# Exploring a minibinder's interface with a Hymenobacter lipocalin-like protein

The target was a lipocalin-like domain-containing protein from Hymenobacter, possibly a single domain of it: MNKFSIALCSLLTTTLLLSSCETNKDKEDVKPATKTELLIDKDWMLSALTTSPARTIQGKQITNLFPYVDECTLDDVLHFAKPNVYQFGEGTTKCNANDEQTLTGTWALRSDETVLATQFPGYKENTYNVLDLDNNLLKLKTNRVINGVTYTETYTYTKQ

The starting design was a 72-residue minibinder: NLFEELVAKMDNAELEELEKKLRRQLLVARAAGDFEAMGKLRKQIDSVKKQRRAQGDPNVNDQPEAAAAVFQ

Predicted starting complex, target first:
Amino acid sequence: MNKFSIALCSLLTTTLLLSSCETNKDKEDVKPATKTELLIDKDWMLSALTTSPARTIQGKQITNLFPYVDECTLDDVLHFAKPNVYQFGEGTTKCNANDEQTLTGTWALRSDETVLATQFPGYKENTYNVLDLDNNLLKLKTNRVINGVTYTETYTYTKQ
Amino acid sequence: NLFEELVAKMDNAELEELEKKLRRQLLVARAAGDFEAMGKLRKQIDSVKKQRRAQGDPNVNDQPEAAAAVFQ
């Protein structure tokens, strides 16, 4: 009884070790990208902008703000690099020839990578809820209070 | 308003420095996607440029600010 029980346990232990070592290596090599890895070393360009509730623009109730963004800002680029370098660039089109081409600041992902914070030196920090982030999409949300009304603004950036 | 009263008292060197500060603030607001703040800053920059022209500053840039009538 004891000799057979010991031998069976030894065979089961050996089998488990072999299965663990051989089957898990390929799965460990294919890990999902982290939010940090998805965010960094890309050029992000605005492709949609919405608000809730609607804004009144020229007597109309507007929820899609993207058509109303200045054309000269459409090639603006957000860039995030390790460890914490944030760059904002005007691209090939400036709204005014005297404007700086690039601003440099810092970024962080906080709250288990659900909040993006950005800051330029000497200015207050901005924070955004990360609604979606994958290889090609960055979707951010923030609130703005305008004349006592809170508007939720949703920004969609597409990788260039 | 109070901003325009302050601007009216500044000399050309002070006005030029104020315009530079406002333009940096405008670009920071633009990077944040704060189009409401952009609209306010553009109005302030226009007031400064108007005063610089009125005082005969040869260095004032006459280029209009980008149209931002969407956000009041």

The site combined hydrophobic strand residues of the target, such as L49, F88, L103 and F120, with acidic loop residues, including D70, D76, E90, D99 and E100, and the basic R55 and R144. The binder approached with its second and third helices, the loop between them and its C-terminal tail.

All structures and outcomes here were computed, and no affinity was measured. Each mutant was compared with the parent sequence, meaning the best design up to that point.

## 1. E36L/Q63M

Binder E36, in helix 3, formed a salt bridge with target R55 and lay against I146, while Q63 in the tail only grazed the target's C95–A97 loop. Predicted affinity decreased. Neither new side chain held a steady contact, and binder D34 stopped packing against target R144. Leucine cannot pair with arginine's charge, a plausible cost, although Q63M may have contributed.

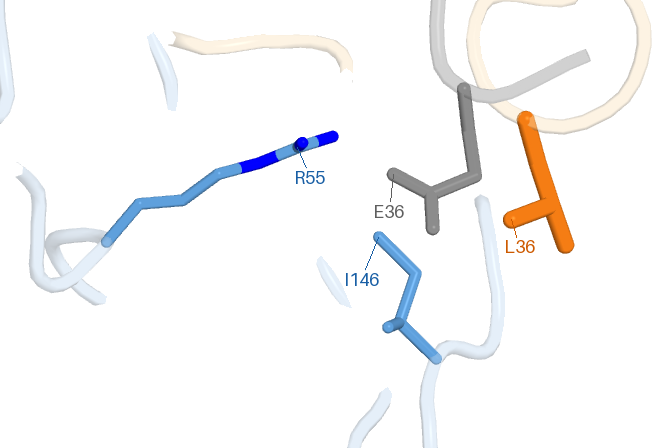
E36L beside target R55 and I146, with the old side chain gray, the new one orange and target residues blue. Only one of the repeated predictions is pictured each time, with dashes for its possible hydrogen bonds; a bond that most other predictions lack is treated as absent in the text.

## 2. A31T/F71I

Binder A31, in helix 2, sat against target F88 and F120, and the tail's F71 touched target L65. The pair lowered predicted affinity. T31 kept both aromatic neighbors and I71 moved to target R55, but binder A32 lost its backbone hydrogen bond to target Y128. Threonine's branched, polar side chain may have fitted poorly between the rings, or isoleucine may have been too small a replacement for phenylalanine.

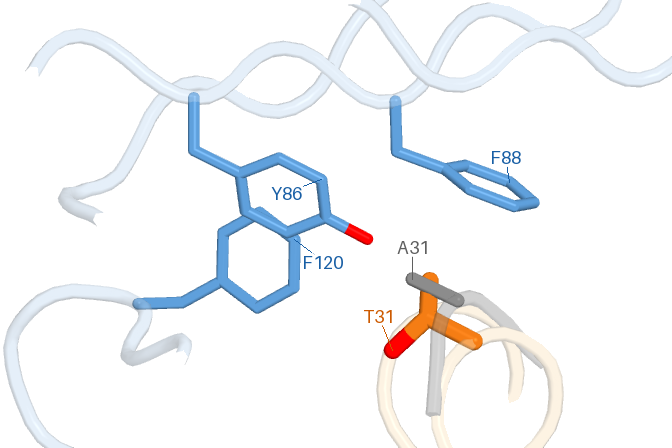
A31T with target Y86, F88 and F120.

## 3. A69V

A69, in the binder's tail, had no consistent contact with the target. Predicted affinity increased, and this mutant became the parent sequence. V69 reached target I57, as did binder F71, while binder Q72 gained a backbone-to-backbone hydrogen bond with target T56. The extra methyl groups probably helped seat the tail, outweighing lost contacts with target Y68, Y128 and Y155.

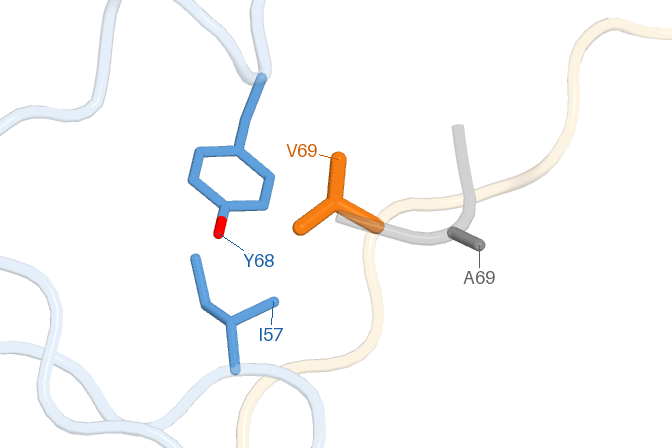
A69V with target I57 and Y68.

## 4. E19H/V28L

In helix 2, binder E19 barely reached target N98, whereas V28 nestled against target F120 and Y123. Predicted affinity decreased sharply, and the mutant could not be placed reliably on the target. A longer side chain at 28 may have crowded the aromatic rings, but without a trustworthy structure neither substitution could be singled out.

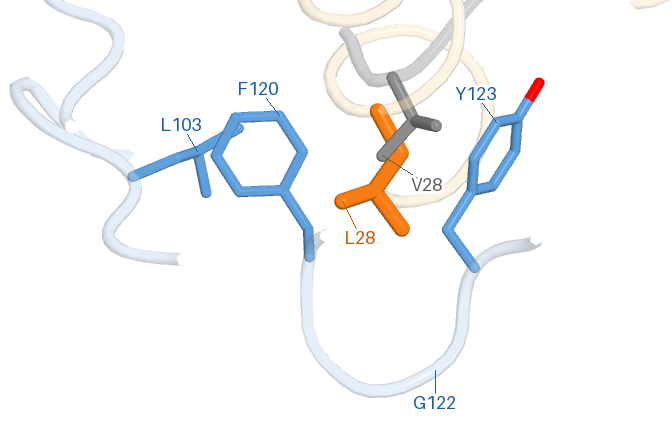
V28L with target L103, F120, G122 and Y123.

## 5. L27K/A32M/E65T/V70T

Binder L27, in helix 2, lay among target F88, E90, E100 and L103, and the backbone of A32 hydrogen-bonded to target R144. In the tail, E65 skimmed target N96 and V70 skimmed T56–Q58.

A large decrease in predicted affinity followed. K27 formed a salt bridge with target E90 and M32 reached N126, while the threonines touched little or nothing. However, the binder's R23 and D34 lost their salt bridges to target D99 and R144. Placing a charge beside target F88 and L103 may have cost more than the new pairing returned.

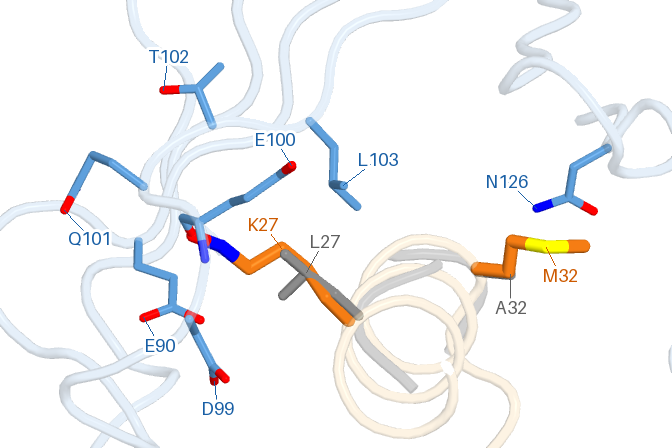
L27K and A32M with target residues including E90, E100, L103 and N126.

## 6. V28Y/G33N/N61Q/V69I

Binder V28 touched target F120 and Y123, and G33, in the loop between the helices, bonded through its backbone to target R144. The tail's N61 brushed target N96–N98, and V69 rested on I57.

Predicted affinity decreased despite several new contacts. Y28 added target L103, N33 hydrogen-bonded to Y128, and Q61 to N98, while I69 traded I57 for Y68. The binder's R23 lost its salt bridge and R24 its packing, suggesting that added bulk disturbed helix 2.

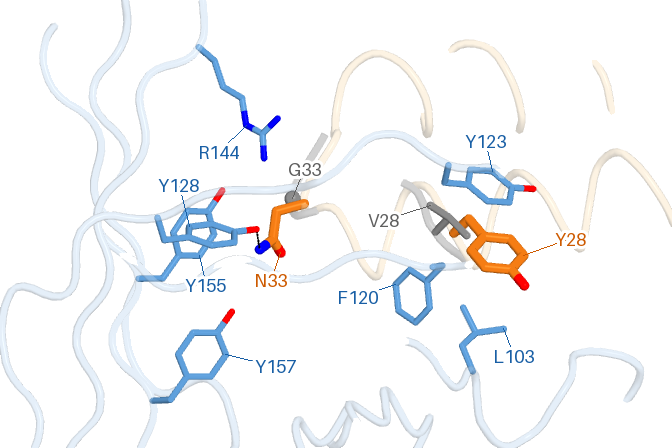
G33N and V28Y with target residues including F120, Y123, Y128, R144 and Y155.

## 7. R24H/D34E/F35Y/A67G

Binder R24, in helix 2, paired with target E100 and lay across L103 and Y123. The loop's D34 paired with target R144, F35 in helix 3 touched L49, and the tail's A67 grazed D70.

Predicted affinity was essentially unchanged, so the parent sequence stayed. H24 hydrogen-bonded to target E100 and still packed against Y123, and E34 preserved the salt bridge. Y35 and G67 made only glancing contact. The replacements at 24 and 34 apparently retained enough of the original chemistry.

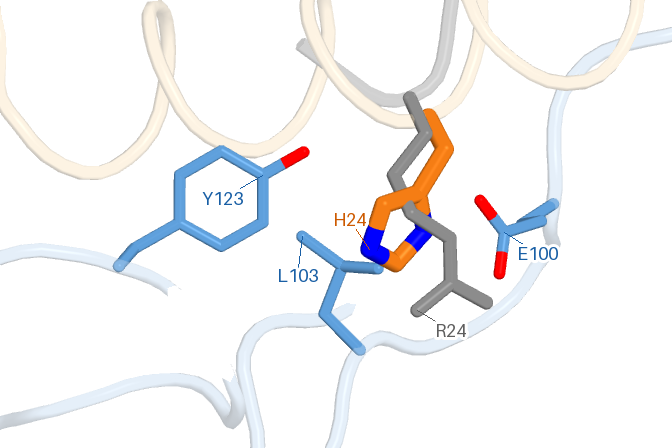
R24H with target E100, L103 and Y123.

## 8. R30P/E36D

Binder R30, in helix 2, formed salt bridges with target D76 and E90 and leaned on T73. Binder E36 paired with target R55. Predicted affinity fell steeply, with no dependable binding mode emerging. Proline removes arginine's charge and tends to break helices, making it the likelier cause, though aspartate's shorter reach could also have mattered.

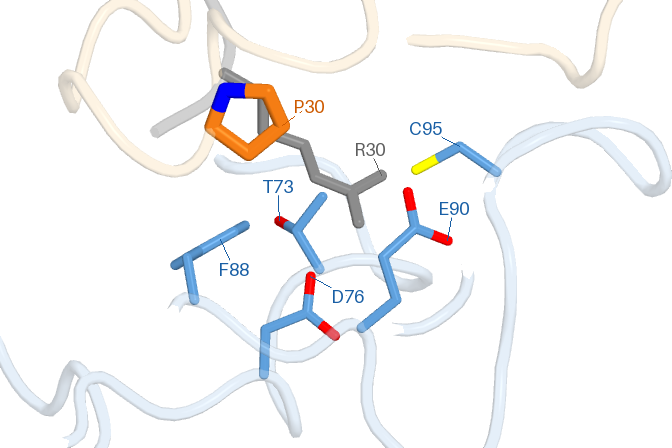
R30P with target T73, D76, F88, E90 and C95.

## 9. K21E

Binder K21, in helix 2, made no lasting contact with the target. Reversing its charge left predicted affinity about the same, and the substitution was not carried forward at this point. E21 gained a hydrogen bond to target Y123. Such a bond at the edge of an interface competes with water and may have added little.

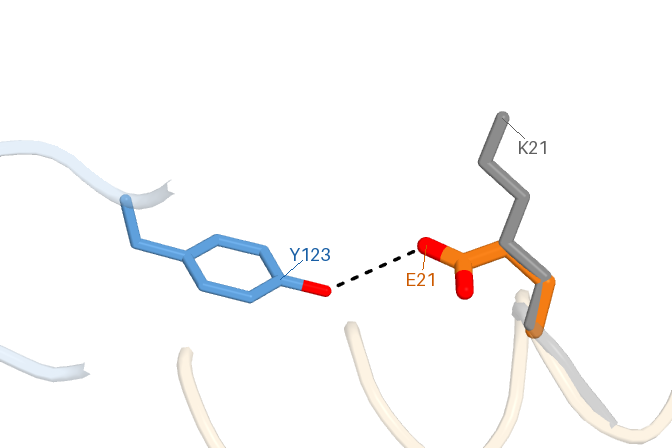
K21E with target Y123.

## 10. Q63L/Q72H

Both positions lay in the binder's tail. Q63 hydrogen-bonded to the backbone of target C95 and packed against N96, while Q72 packed against target T56 and shared a backbone hydrogen bond with it.

Predicted affinity dropped substantially. H72 kept the backbone bond but not the packing, and L63 had no steady partner. Leucine cannot reproduce glutamine's side-chain hydrogen bond, so the tail may have loosened at both points.

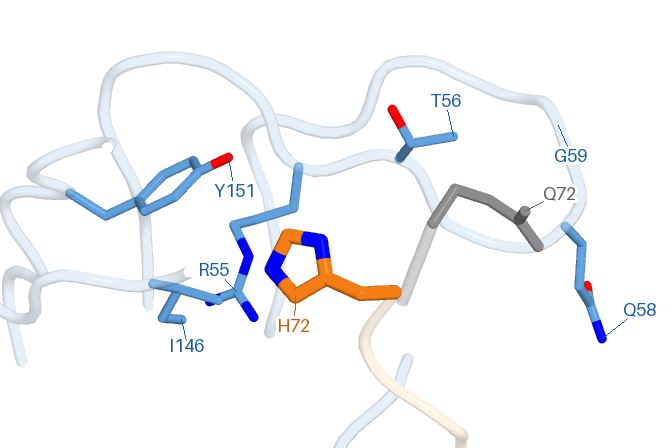
Q72H with target residues including R55, T56, Q58 and G59.

## 11. R24I/R42Q/E65K/V70R

Binder R24 paired with target E100, and R42 in helix 3 with target D70. The tail's E65 and V70 made only marginal contacts. Together the substitutions decreased predicted affinity. Both salt bridges vanished, none of the new residues engaged firmly, and binder Q63 and V69 lost their holds. Removing positive charges opposite target acids was a likely cost, and those added to the tail found no acidic partners.

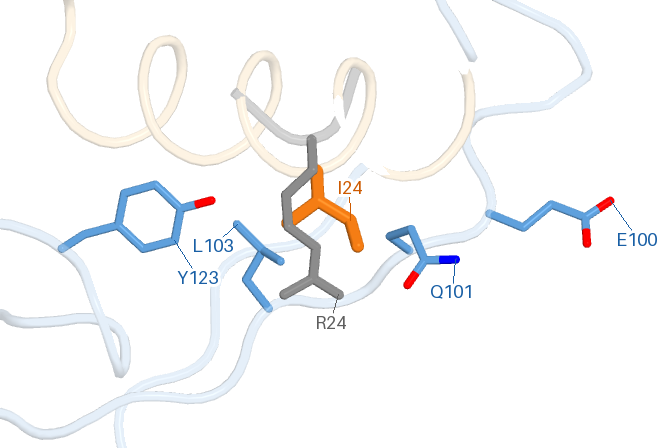
R24I with target E100, Q101, L103 and Y123.

## 12. V28T

Binder V28 packed against target F120 and Y123. This single substitution decreased predicted affinity. T28 kept both neighbors and the binder gained contacts elsewhere, so the contacts alone did not explain the result. Threonine resembles valine in shape but swaps a methyl for a hydroxyl, which was probably less well suited to this aromatic patch.

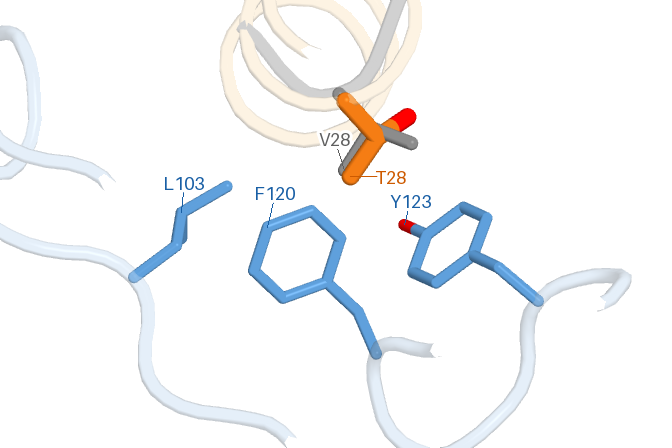
V28T with target L103, F120 and Y123.

## 13. R23L/F71W

Binder R23, in helix 2, paired with target D99 and touched N96, while F71 lay against target R55 and I57. The mutant showed a decrease in predicted affinity, and the binder shifted position. L23 had no steady contact, W71 moved to target L65, and binder R24 lost its salt bridge to target E100. Losing the grip on this acidic loop could explain the decrease, but tryptophan's own effect remained unresolved.

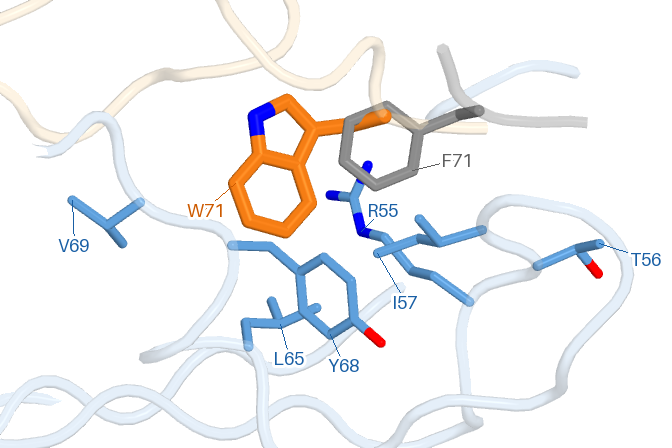
F71W with target residues including R55, I57 and L65.

## 14. F35Y/Q63E

Binder F35 rested on target L49, and Q63 bonded to the backbone of target C95. Predicted affinity went down. Y35 only brushed target L49 and V69, and E63 lost its hold altogether. Since F35Y had been tolerated in mutant 7, Q63E was the stronger suspect. Glutamate lacks glutamine's side-chain hydrogen-bond donor and brought negative charge near an acidic loop.

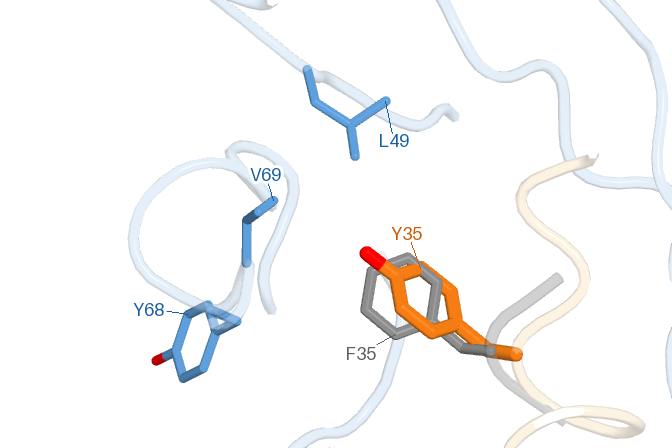
F35Y with target L49, Y68 and V69.

## 15. R23N/R24D/L27K/F35M

Binder R23 and R24 paired with target D99 and E100, L27 lay against F88 and L103, and F35 touched L49. The decrease in predicted affinity was large, and the modelled placement was too uncertain to interpret. Removing both arginines, putting an acid opposite target E100 and adding charge at a hydrophobic contact could each have hurt. Little could be learned about methionine at 35.

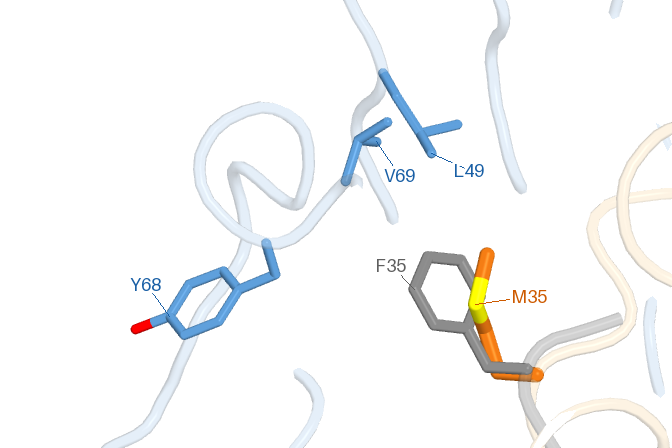
F35M laid onto the parent sequence's pose, with target L49, Y68 and V69.

## 16. K21E/F35L

Binder K21 had no steady partner, and F35 touched target L49. This combination increased predicted affinity and became the parent sequence. E21 again hydrogen-bonded to target Y123, and L35 contacted both L49 and L65. The backbones of binder A32 and G33 regained their bonds to target Y128 and Y155, although G33 lost its bond to R144.

Because K21E alone had made little difference, F35L probably drove the gain. Leucine may have fitted this aliphatic patch better than a flat ring did.

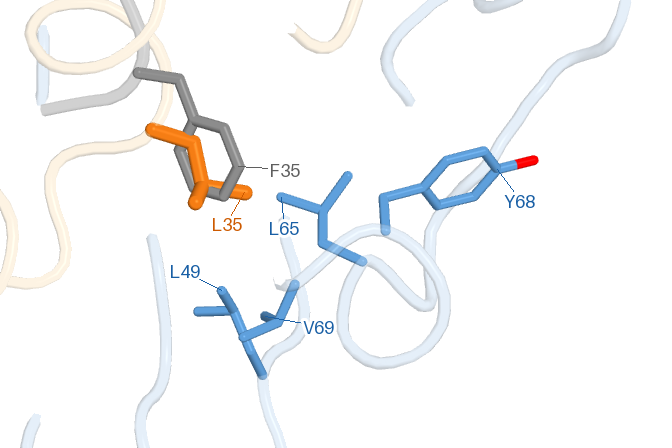
F35L with target L49, L65, Y68 and V69.

## 17. M38Q/R42K/A66P/F71W

Binder M38 in helix 3 and A66 in the tail both grazed target D70, with which R42 formed a salt bridge. Binder F71 now touched target R55, I57 and L65.

Predicted affinity increased, and all four substitutions were kept. Q38 remained marginal, K42 preserved the salt bridge, P66 packed against target D70, and W71 retained phenylalanine's neighbors. Proline may have stiffened the tail and tryptophan covered more surface, but none of the four was tested alone. The contrast with mutant 13 showed that F71W could not be judged apart from its companions.

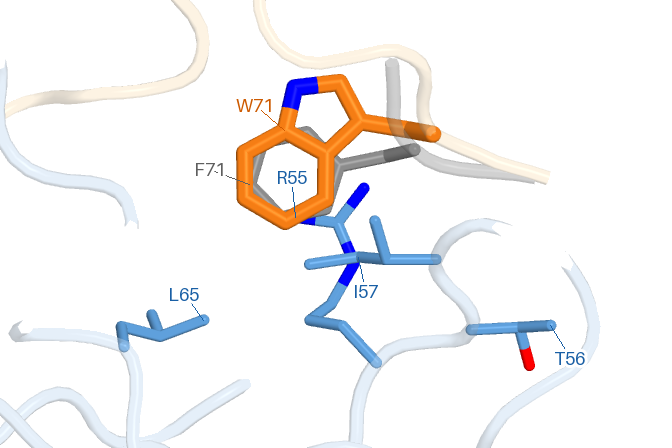
F71W with target R55, T56, I57 and L65.

## The best design

Mutant 17 was the best overall, carrying K21E/F35L/M38Q/R42K/A66P/A69V/F71W. Its modelled interface was confident, and its predicted affinity was far higher than the starting design's.

Its sequence was: NLFEELVAKMDNAELEELEKELRRQLLVARAAGDLEAQGKLKKQIDSVKKQRRAQGDPNVNDQPEPAAVVWQ

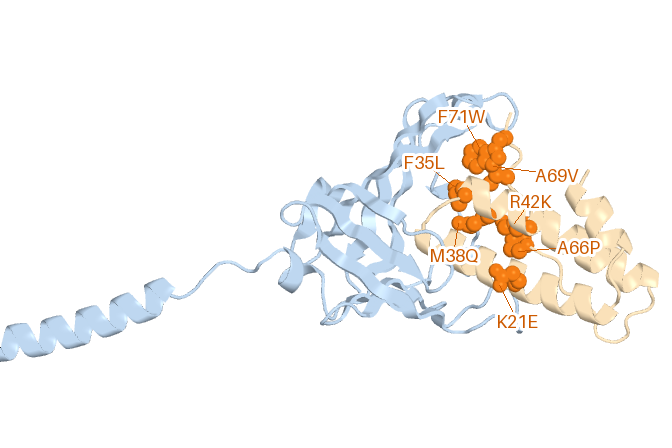
The final complex, with the target pale blue, the binder pale orange and the side chains that differ from the start as orange spheres.

## What this target wants from a binder

The predictions favored compact nonpolar side chains where helix 2 met target F88, L103, F120 and Y123: binder L27, V28 and A31. Even a hydroxyl at 28 was disfavored, and mutants with more bulk at 28 or 31, or lysine at 27, also had lower predicted affinity.

Around this core, they favored complementary charges. Binder R23, R24, R30 and K42 faced target D99, E100, D76/E90 and D70, respectively, while binder D34 and E36 faced target R144 and R55. Histidine at 24, glutamate at 34 and either arginine or lysine at 42 appeared acceptable.

They also favored leucine at binder position 35, against target L49 and L65, and a well-seated tail. That meant valine at 69 against target I57, an aromatic residue at 71, glutamines at 63 and 72 and possibly proline at 66.

The predictions argued against proline within helix 2 and against replacing charged or hydrogen-bonding contacts with hydrocarbon side chains. Most of these preferences were inferred from combined substitutions, and only A69V and V28T changed predicted affinity when tested alone.